# A Nanobody Against a DUF86 Domain-Containing Protein

A glutamate sits among the prolines, leucines and isoleucines of a mostly helical site on our target, a DUF86 domain-containing protein. What should a nanobody offer such a surface? Every structure and binding effect that follows is computed, not measured in a laboratory.

Target sequence: MKSRLGDKVRLLHIKEAIIEVLSYVDGVNFEAFEANSMIYNASIRQLEVIGEASNRLSEELRKQYPNIPWRQIVGLRNMLIHEYFGVDINIVWDVIRNELPPLLITINEMIDLLEEE

Starting nanobody: QVQLQESGGGLVQPGSSLRLSCAASGFTFSKFAMHWVRQAPGKGPEWVSIISSNNKYINYATSVKGRFSISRDNPSKTLYLQMNSLRPEDSAVYYCARDGLFARFSDNKSAFAYRGQGTQVTVSS

Computed backbone of the complex, before any changes:
Amino acid sequence: MKSRLGDKVRLLHIKEAIIEVLSYVDGVNFEAFEANSMIYNASIRQLEVIGEASNRLSEELRKQYPNIPWRQIVGLRNMLIHEYFGVDINIVWDVIRNELPPLLITINEMIDLLEEE
Amino acid sequence: QVQLQESGGGLVQPGSSLRLSCAASGFTFSKFAMHWVRQAPGKGPEWVSIISSNNKYINYATSVKGRFSISRDNPSKTLYLQMNSLRPEDSAVYYCARDGLFARFSDNKSAFAYRGQGTQVTVSS
């Protein structure tokens, strides 16, 4: 059951997961990322956490932000990993470098607005 | 209808500055984070910068940090990008976007829901 009461906690979990992934790649270039299975597997785990926490956000909250692609965020793991062909490391890297930083900004703003209610 | 109109591009020499503007209409501008995205010929779109609805949160791509500055004026519904110390690799069409999160993974949305028509920036000697 997805209730409004838990939305702030879920947003905080999303925020913490983004910050964790960004810390994994701080000072890491793509070559090092691709060569280090501990880094990219930990990153993928945090992307799963982001998707799961997003899935537990209330429908009411998600309707307030129709410009956010909730379907894609919730299904994030499935976009990055093919059951038979494994992980697309280039897409994982692109999501971390180009999608997570602006998503963090949006999540911070959502948390602020919930605190003002 | 969401409408975004970029302007201020041009042909400049390396080291020059340009200021891009984006006029917004058809939505409550002050309630949305805004982005700058750029696309060079033959390349995929590259996120440049984001600013939150109330100016509290701002971030930049590593390639432009320290050189570019994003700002917005909510009363006039206008987004800005100040580009200093321009380099040839900054040459691209620059778009403002209401929200471009995970755009390459989304179900097809109108370009007007995510970005305007763009303004060309060309940096060459």

Numbering runs sequentially along each chain, not by an antibody scheme. Substitutions are always in the binder, and each mutant is made from the running best and compared with it.

## The CDR2 and CDR3 contact patches

Do Tyr57 to Val and Phe102 to Tyr reduce the binder's affinity for the target?

Prediction: Yes, they reduce it greatly. In the starting design, Tyr57 of CDR2 lies along target Ile105, Asn108, Glu109 and Asp112, hydrogen bonding to the last. Phe102 of CDR3 nestles among target Pro69, Ile73, Leu76, Val95 and Glu99. The mutant has no reliable bound structure. Valine lacks tyrosine's reach and hydroxyl, while a hydroxyl at 102 may be costly to bury, so either could be responsible.

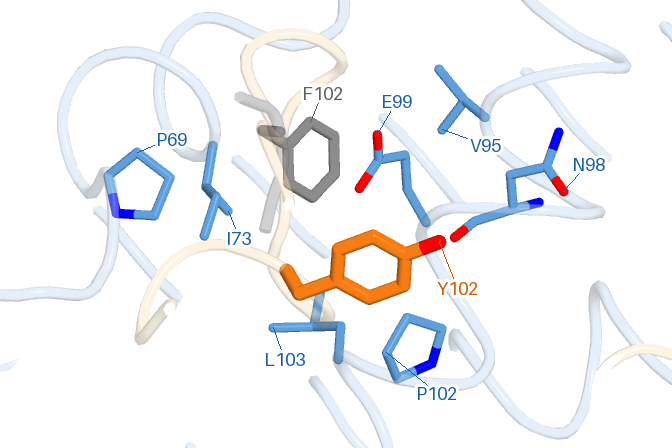
Phe102 to Tyr, overlaid on the earlier pose near target Pro69, Ile73 and Val95, with the old side chain gray, the new one orange and target residues blue. Here and below, any dashes link polar atoms that lie close in one sampled model; the text counts only contacts that most of the models share.

Asp99 to Asn with Gly100 to Leu: keep or toss, binding-wise?

Prediction: Toss; binding worsens. In CDR3, Asp99 hydrogen bonds to target Asn67, whereas the asparagine bonds to that residue's backbone. Leucine, like glycine, only grazes target Glu99, and binder Phe102 gains contact with target Leu103. These small shifts do not clearly explain the loss.

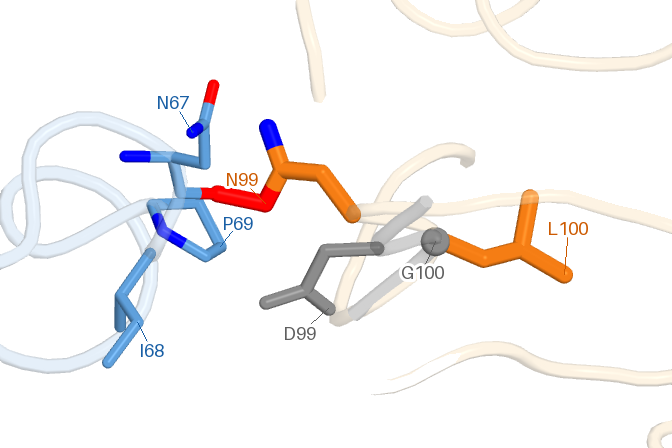
Asp99 to Asn and Gly100 to Leu, with target Asn67, Ile68 and Pro69.

Can Tyr57 to Thr with Leu101 to Trp be regarded as beneficial for engaging the target?

Prediction: No, the pair is highly detrimental. Leu101 of CDR3 fits between target Pro69, Pro102, Leu103 and Thr106, but the mutant cannot be placed with confidence. Tryptophan may be too bulky for that space, though losing the Tyr57 ring could also account for the result.

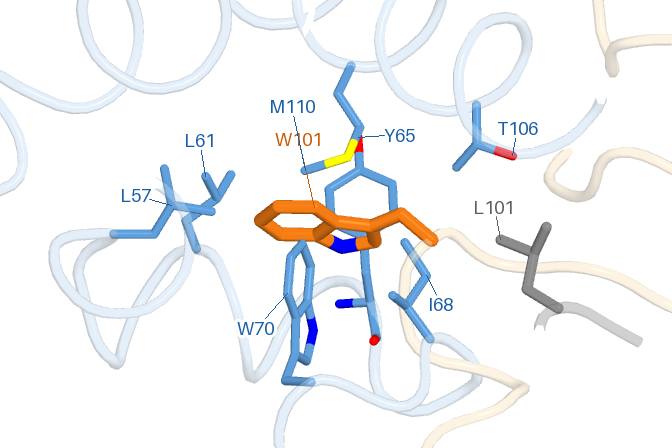
Leu101 to Trp, overlaid on the earlier pose, with target Tyr65, Ile68, Trp70 and Thr106.

## The rim of the interface

Do Gly100 to Met and Asp107 to Ser bring about stronger binding than that of the running best?

Prediction: Yes, stronger binding results, and both substitutions carry forward. Methionine still only brushes target Glu99. In the same loop, Asp107 skims target Arg71 and Gln72, while serine makes no lasting contact. Over in CDR2, Asn59 gains a hydrogen bond to the backbone of target Pro101. The benefit may be an indirect adjustment of fit, and neither substitution can claim it alone.

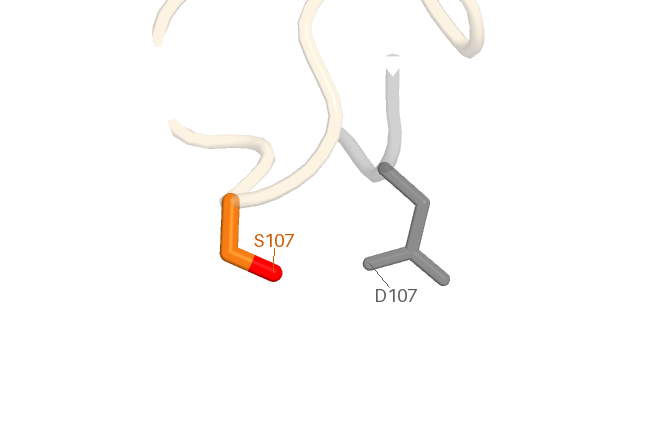
Asp107 to Ser, with the old binder overlaid on the new pose and no target residue close enough to draw.

Do Ile58 to Gln and Arg104 to Pro lower affinity?

Prediction: Yes, sharply. Ile58 of CDR2 hardly reaches target Ile105, but Arg104 of CDR3 forms a salt bridge with target Asp94. No dependable pose emerges for the mutant. Proline removes the charge and constrains the backbone, making it the likelier cause.

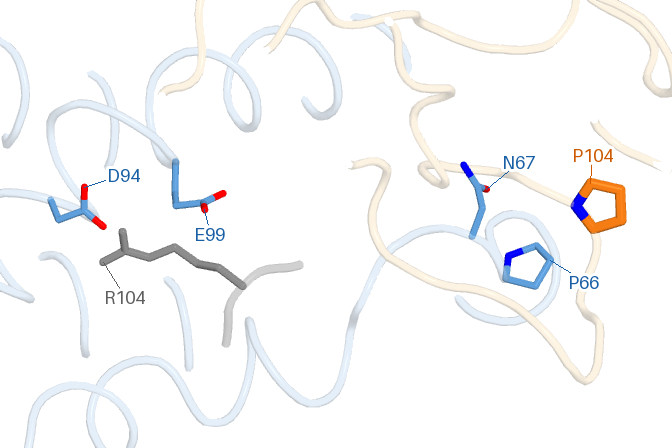
Arg104 to Pro, overlaid on the earlier pose, with target Asp94 and Glu99.

Arg104 to Pro with Ser107 back to Asp: keep or toss?

Prediction: Toss; binding is much worse. The salt bridge to target Asp94 is gone, and proline merely grazes target Glu99. Asp107 brushes target Gln72, and binder Asn59 loses its hydrogen bond to target Pro101. Suspicion again falls on the proline, although the reversal at 107 may contribute.

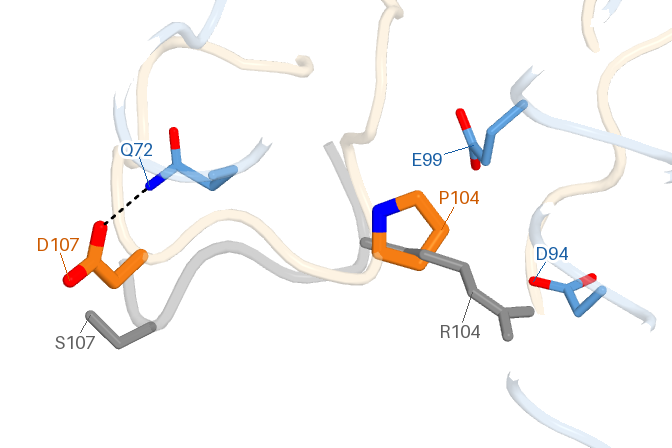
Arg104 to Pro and Ser107 to Asp, with target Gln72, Asp94 and Glu99.

Can Ile58 to Gln with Ser110 to Glu be considered helpful for engagement?

Prediction: Yes, the pair is beneficial and joins the running best. Glutamine stays at the fringe of target Ile105, and neither serine nor glutamate at CDR3 position 110 holds a steady contact here. Framework Trp47 picks up target Asn98, but the contacts leave the gain largely unexplained. Since Gln58 is tolerated here, its earlier pairing probably suffered from Pro104.

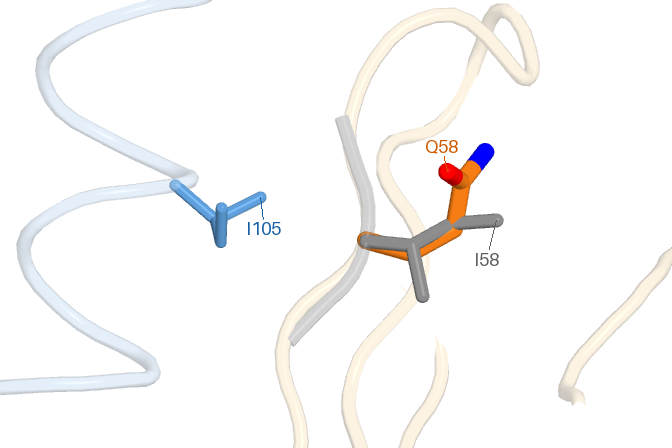
Ile58 to Gln, beside target Ile105.

Does Asn55 to Gly give stronger binding than the running best?

Prediction: No; binding is about the same, and Asn55 stays. Neither residue at this CDR2 position holds on to the target, which may be why removing the side chain matters so little.

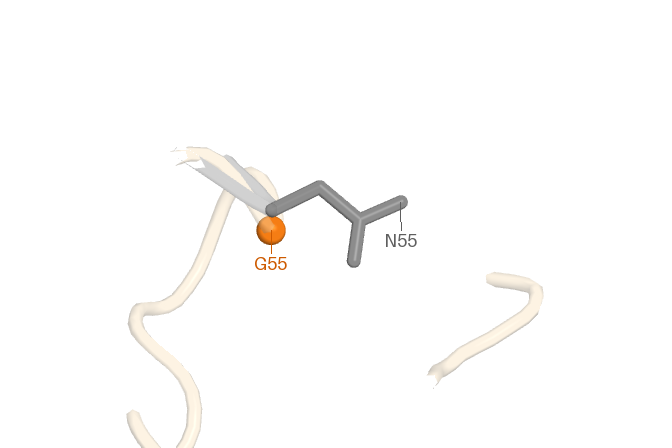
Asn55 to Gly, with no target residue close enough to draw.

## The helical face from target Met79 to Asp112

Do Asn54 to Ile and Phe105 to Ser reduce affinity?

Prediction: Yes, by a wide margin. Asn54 of CDR2 only skims target Glu109, whereas Phe105 of CDR3 covers a hydrophobic patch of target Met79, Ile91 and Val95. The mutant's placement is uncertain. A small, polar serine would probably leave that patch uncovered, though an effect of isoleucine on CDR2 cannot be excluded.

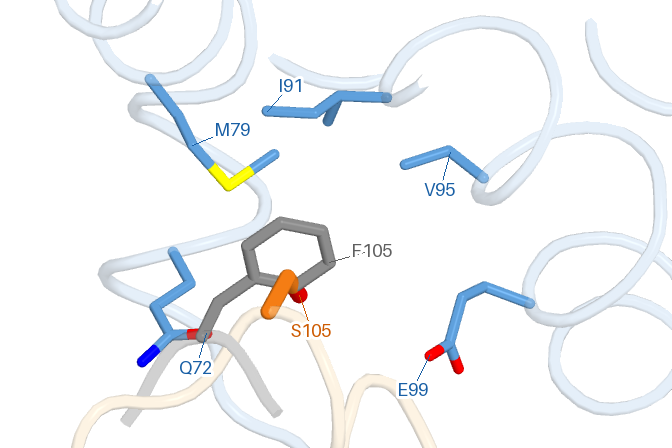
Phe105 to Ser, with target Met79, Ile91 and Val95.

Met100 to Pro with Arg104 to Pro: for binding, do we keep or toss?

Prediction: Toss; binding worsens severely. Met100 has only its glancing contact with target Glu99 to lose, while Arg104 has the salt bridge to target Asp94. No convincing complex is found, and the prolines may also distort CDR3. Pro104 repeatedly accompanies large predicted losses, though always alongside another substitution.

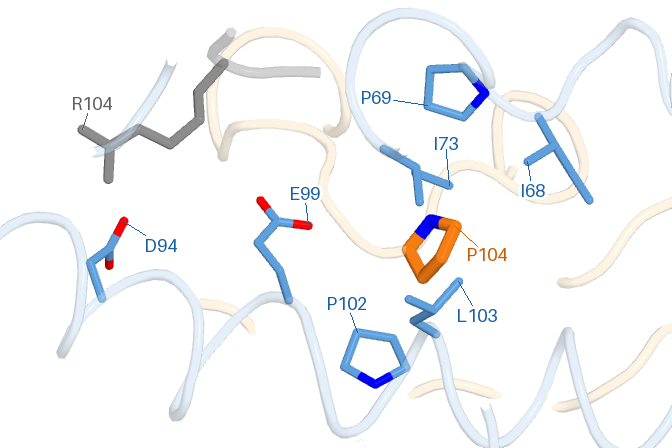
Arg104 to Pro, overlaid on the earlier pose, with target Pro69, Ile73, Asp94 and Glu99.

Can Ser53 to Ile with Leu101 to Asn be regarded as beneficial?

Prediction: No, it is strongly detrimental. Ser53 of CDR2 hydrogen bonds to target Glu109 through both backbone and side chain, and isoleucine has no hydroxyl to offer. Asparagine is close to leucine in size but brings an amide to the largely nonpolar spot by target Pro102 and Leu103. With no trustworthy pose for the mutant, either mismatch is plausible.

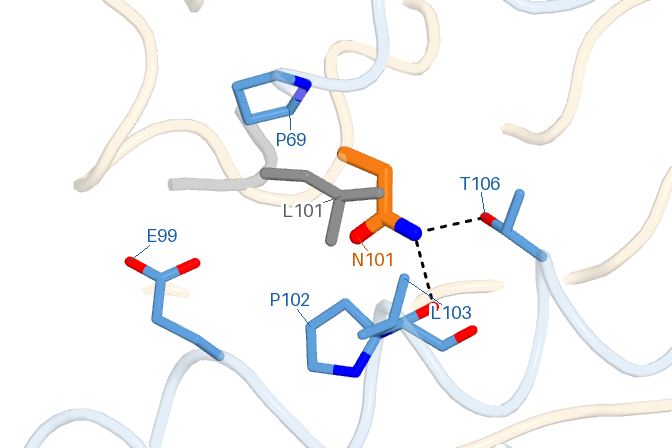
Leu101 to Asn, with target Pro69, Pro102, Leu103 and Thr106.

Do Lys56 to Ser and Leu101 to Thr produce stronger binding than the running best?

Prediction: No, binding weakens greatly. Lys56 of CDR2 forms a salt bridge with target Asp112, which serine cannot reproduce. Threonine, shorter and more polar than leucine, probably fills the space by target Leu103 poorly. The bound arrangement is unresolved, and the two effects cannot be separated.

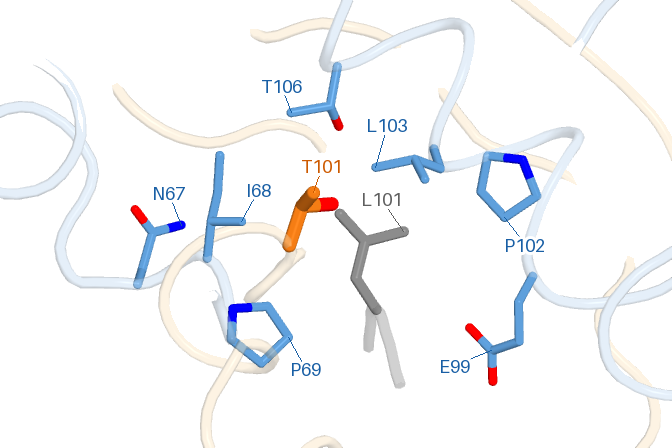
Leu101 to Thr, overlaid on the earlier pose, with target Pro69, Pro102, Leu103 and Thr106.

## CDR3 around target Pro69

Does Phe102 to Gln reduce the binder's affinity?

Prediction: Yes, drastically. In the running best, the ring rests against target Pro69, Ile73, Leu76, Met79, Val95 and Glu99, and the residue makes a backbone hydrogen bond to Glu99. With glutamine, no credible pose remains. This substitution stands alone, so the loss belongs to position 102, presumably because a flexible amide cannot replace a broad hydrophobic ring.

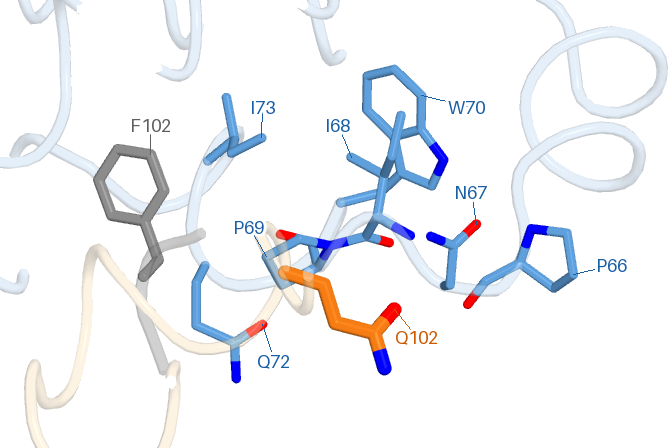
Phe102 to Gln, overlaid on the earlier pose, with target Pro69, Trp70, Gln72 and Ile73.

Ser106 to Arg: keep or toss, binding-wise?

Prediction: Keep; binding improves, and this mutant becomes the running best. Serine scarcely reaches target Gln72, while arginine lies against both Gln72 and Pro69. Neither partner is charged, so the gain probably reflects the longer side chain's extra packing. It comes even though binder Trp47 loses contact with target Asn98.

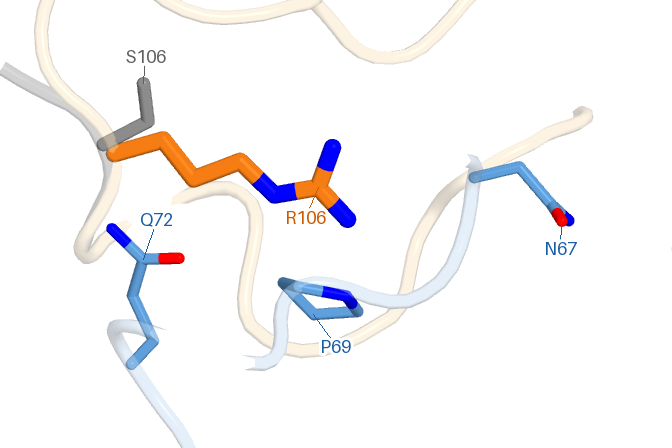
Ser106 to Arg, with target Asn67, Pro69 and Gln72.

Can Phe102 to Arg be counted as beneficial for engagement?

Prediction: No, it is very detrimental. The phenylalanine sits against target Pro69, Ile73, Leu76, Met79 and Glu99, and the mutant finds no reliable fit. One might expect arginine to pair with Glu99, but the pocket is mostly hydrophobic, and burying a charge there probably costs more than such pairing returns.

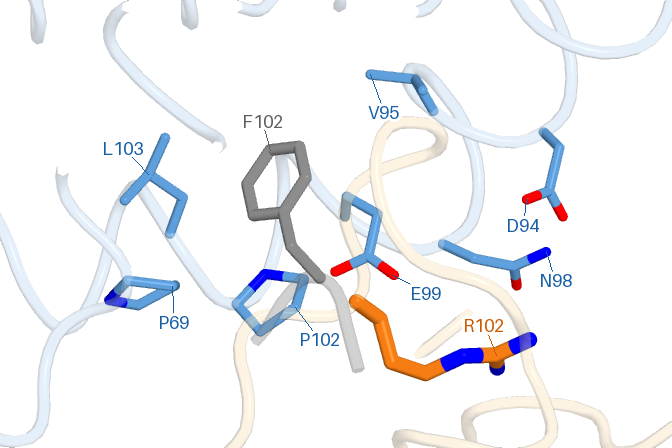
Phe102 to Arg, overlaid on the earlier pose, with target Pro69, Asp94, Val95 and Glu99.

## The whole interface

The best design overall carries Gly100 to Met, Asp107 to Ser, Ile58 to Gln, Ser110 to Glu and Ser106 to Arg. It is predicted to bind far better than the start, with a confidently modelled interface. In this complex, binder Glu110 forms a salt bridge with target Arg71 and a hydrogen bond to Gln72, contacts not seen when it first appears.

Final nanobody: QVQLQESGGGLVQPGSSLRLSCAASGFTFSKFAMHWVRQAPGKGPEWVSIISSNNKYQNYATSVKGRFSISRDNPSKTLYLQMNSLRPEDSAVYYCARDMLFARFRSNKEAFAYRGQGTQVTVSS

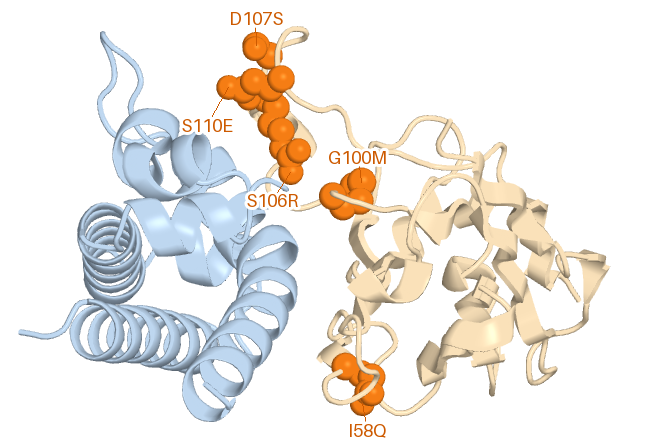
The final complex, with the target pale blue, the binder pale orange and side chains that differ from the start as orange spheres.

So what does this target want from a binder? The predictions favor a hydrophobic core in CDR3: phenylalanine at 102, a medium-sized aliphatic leucine at 101, and phenylalanine at 105. The case is firmest for Phe102, since the others change only in paired substitutions.

Around that core, again on paired evidence, they favor partners for the target's acidic residues: binder Arg104 for Asp94, Lys56 and Tyr57 for Asp112, and Ser53 for Glu109. The predicted gains come from positions that begin with little or no contact, most clearly a long arginine at 106. The changes to avoid are polar or charged side chains in the core, extra bulk at 101, small replacements for Tyr57, and proline at 104.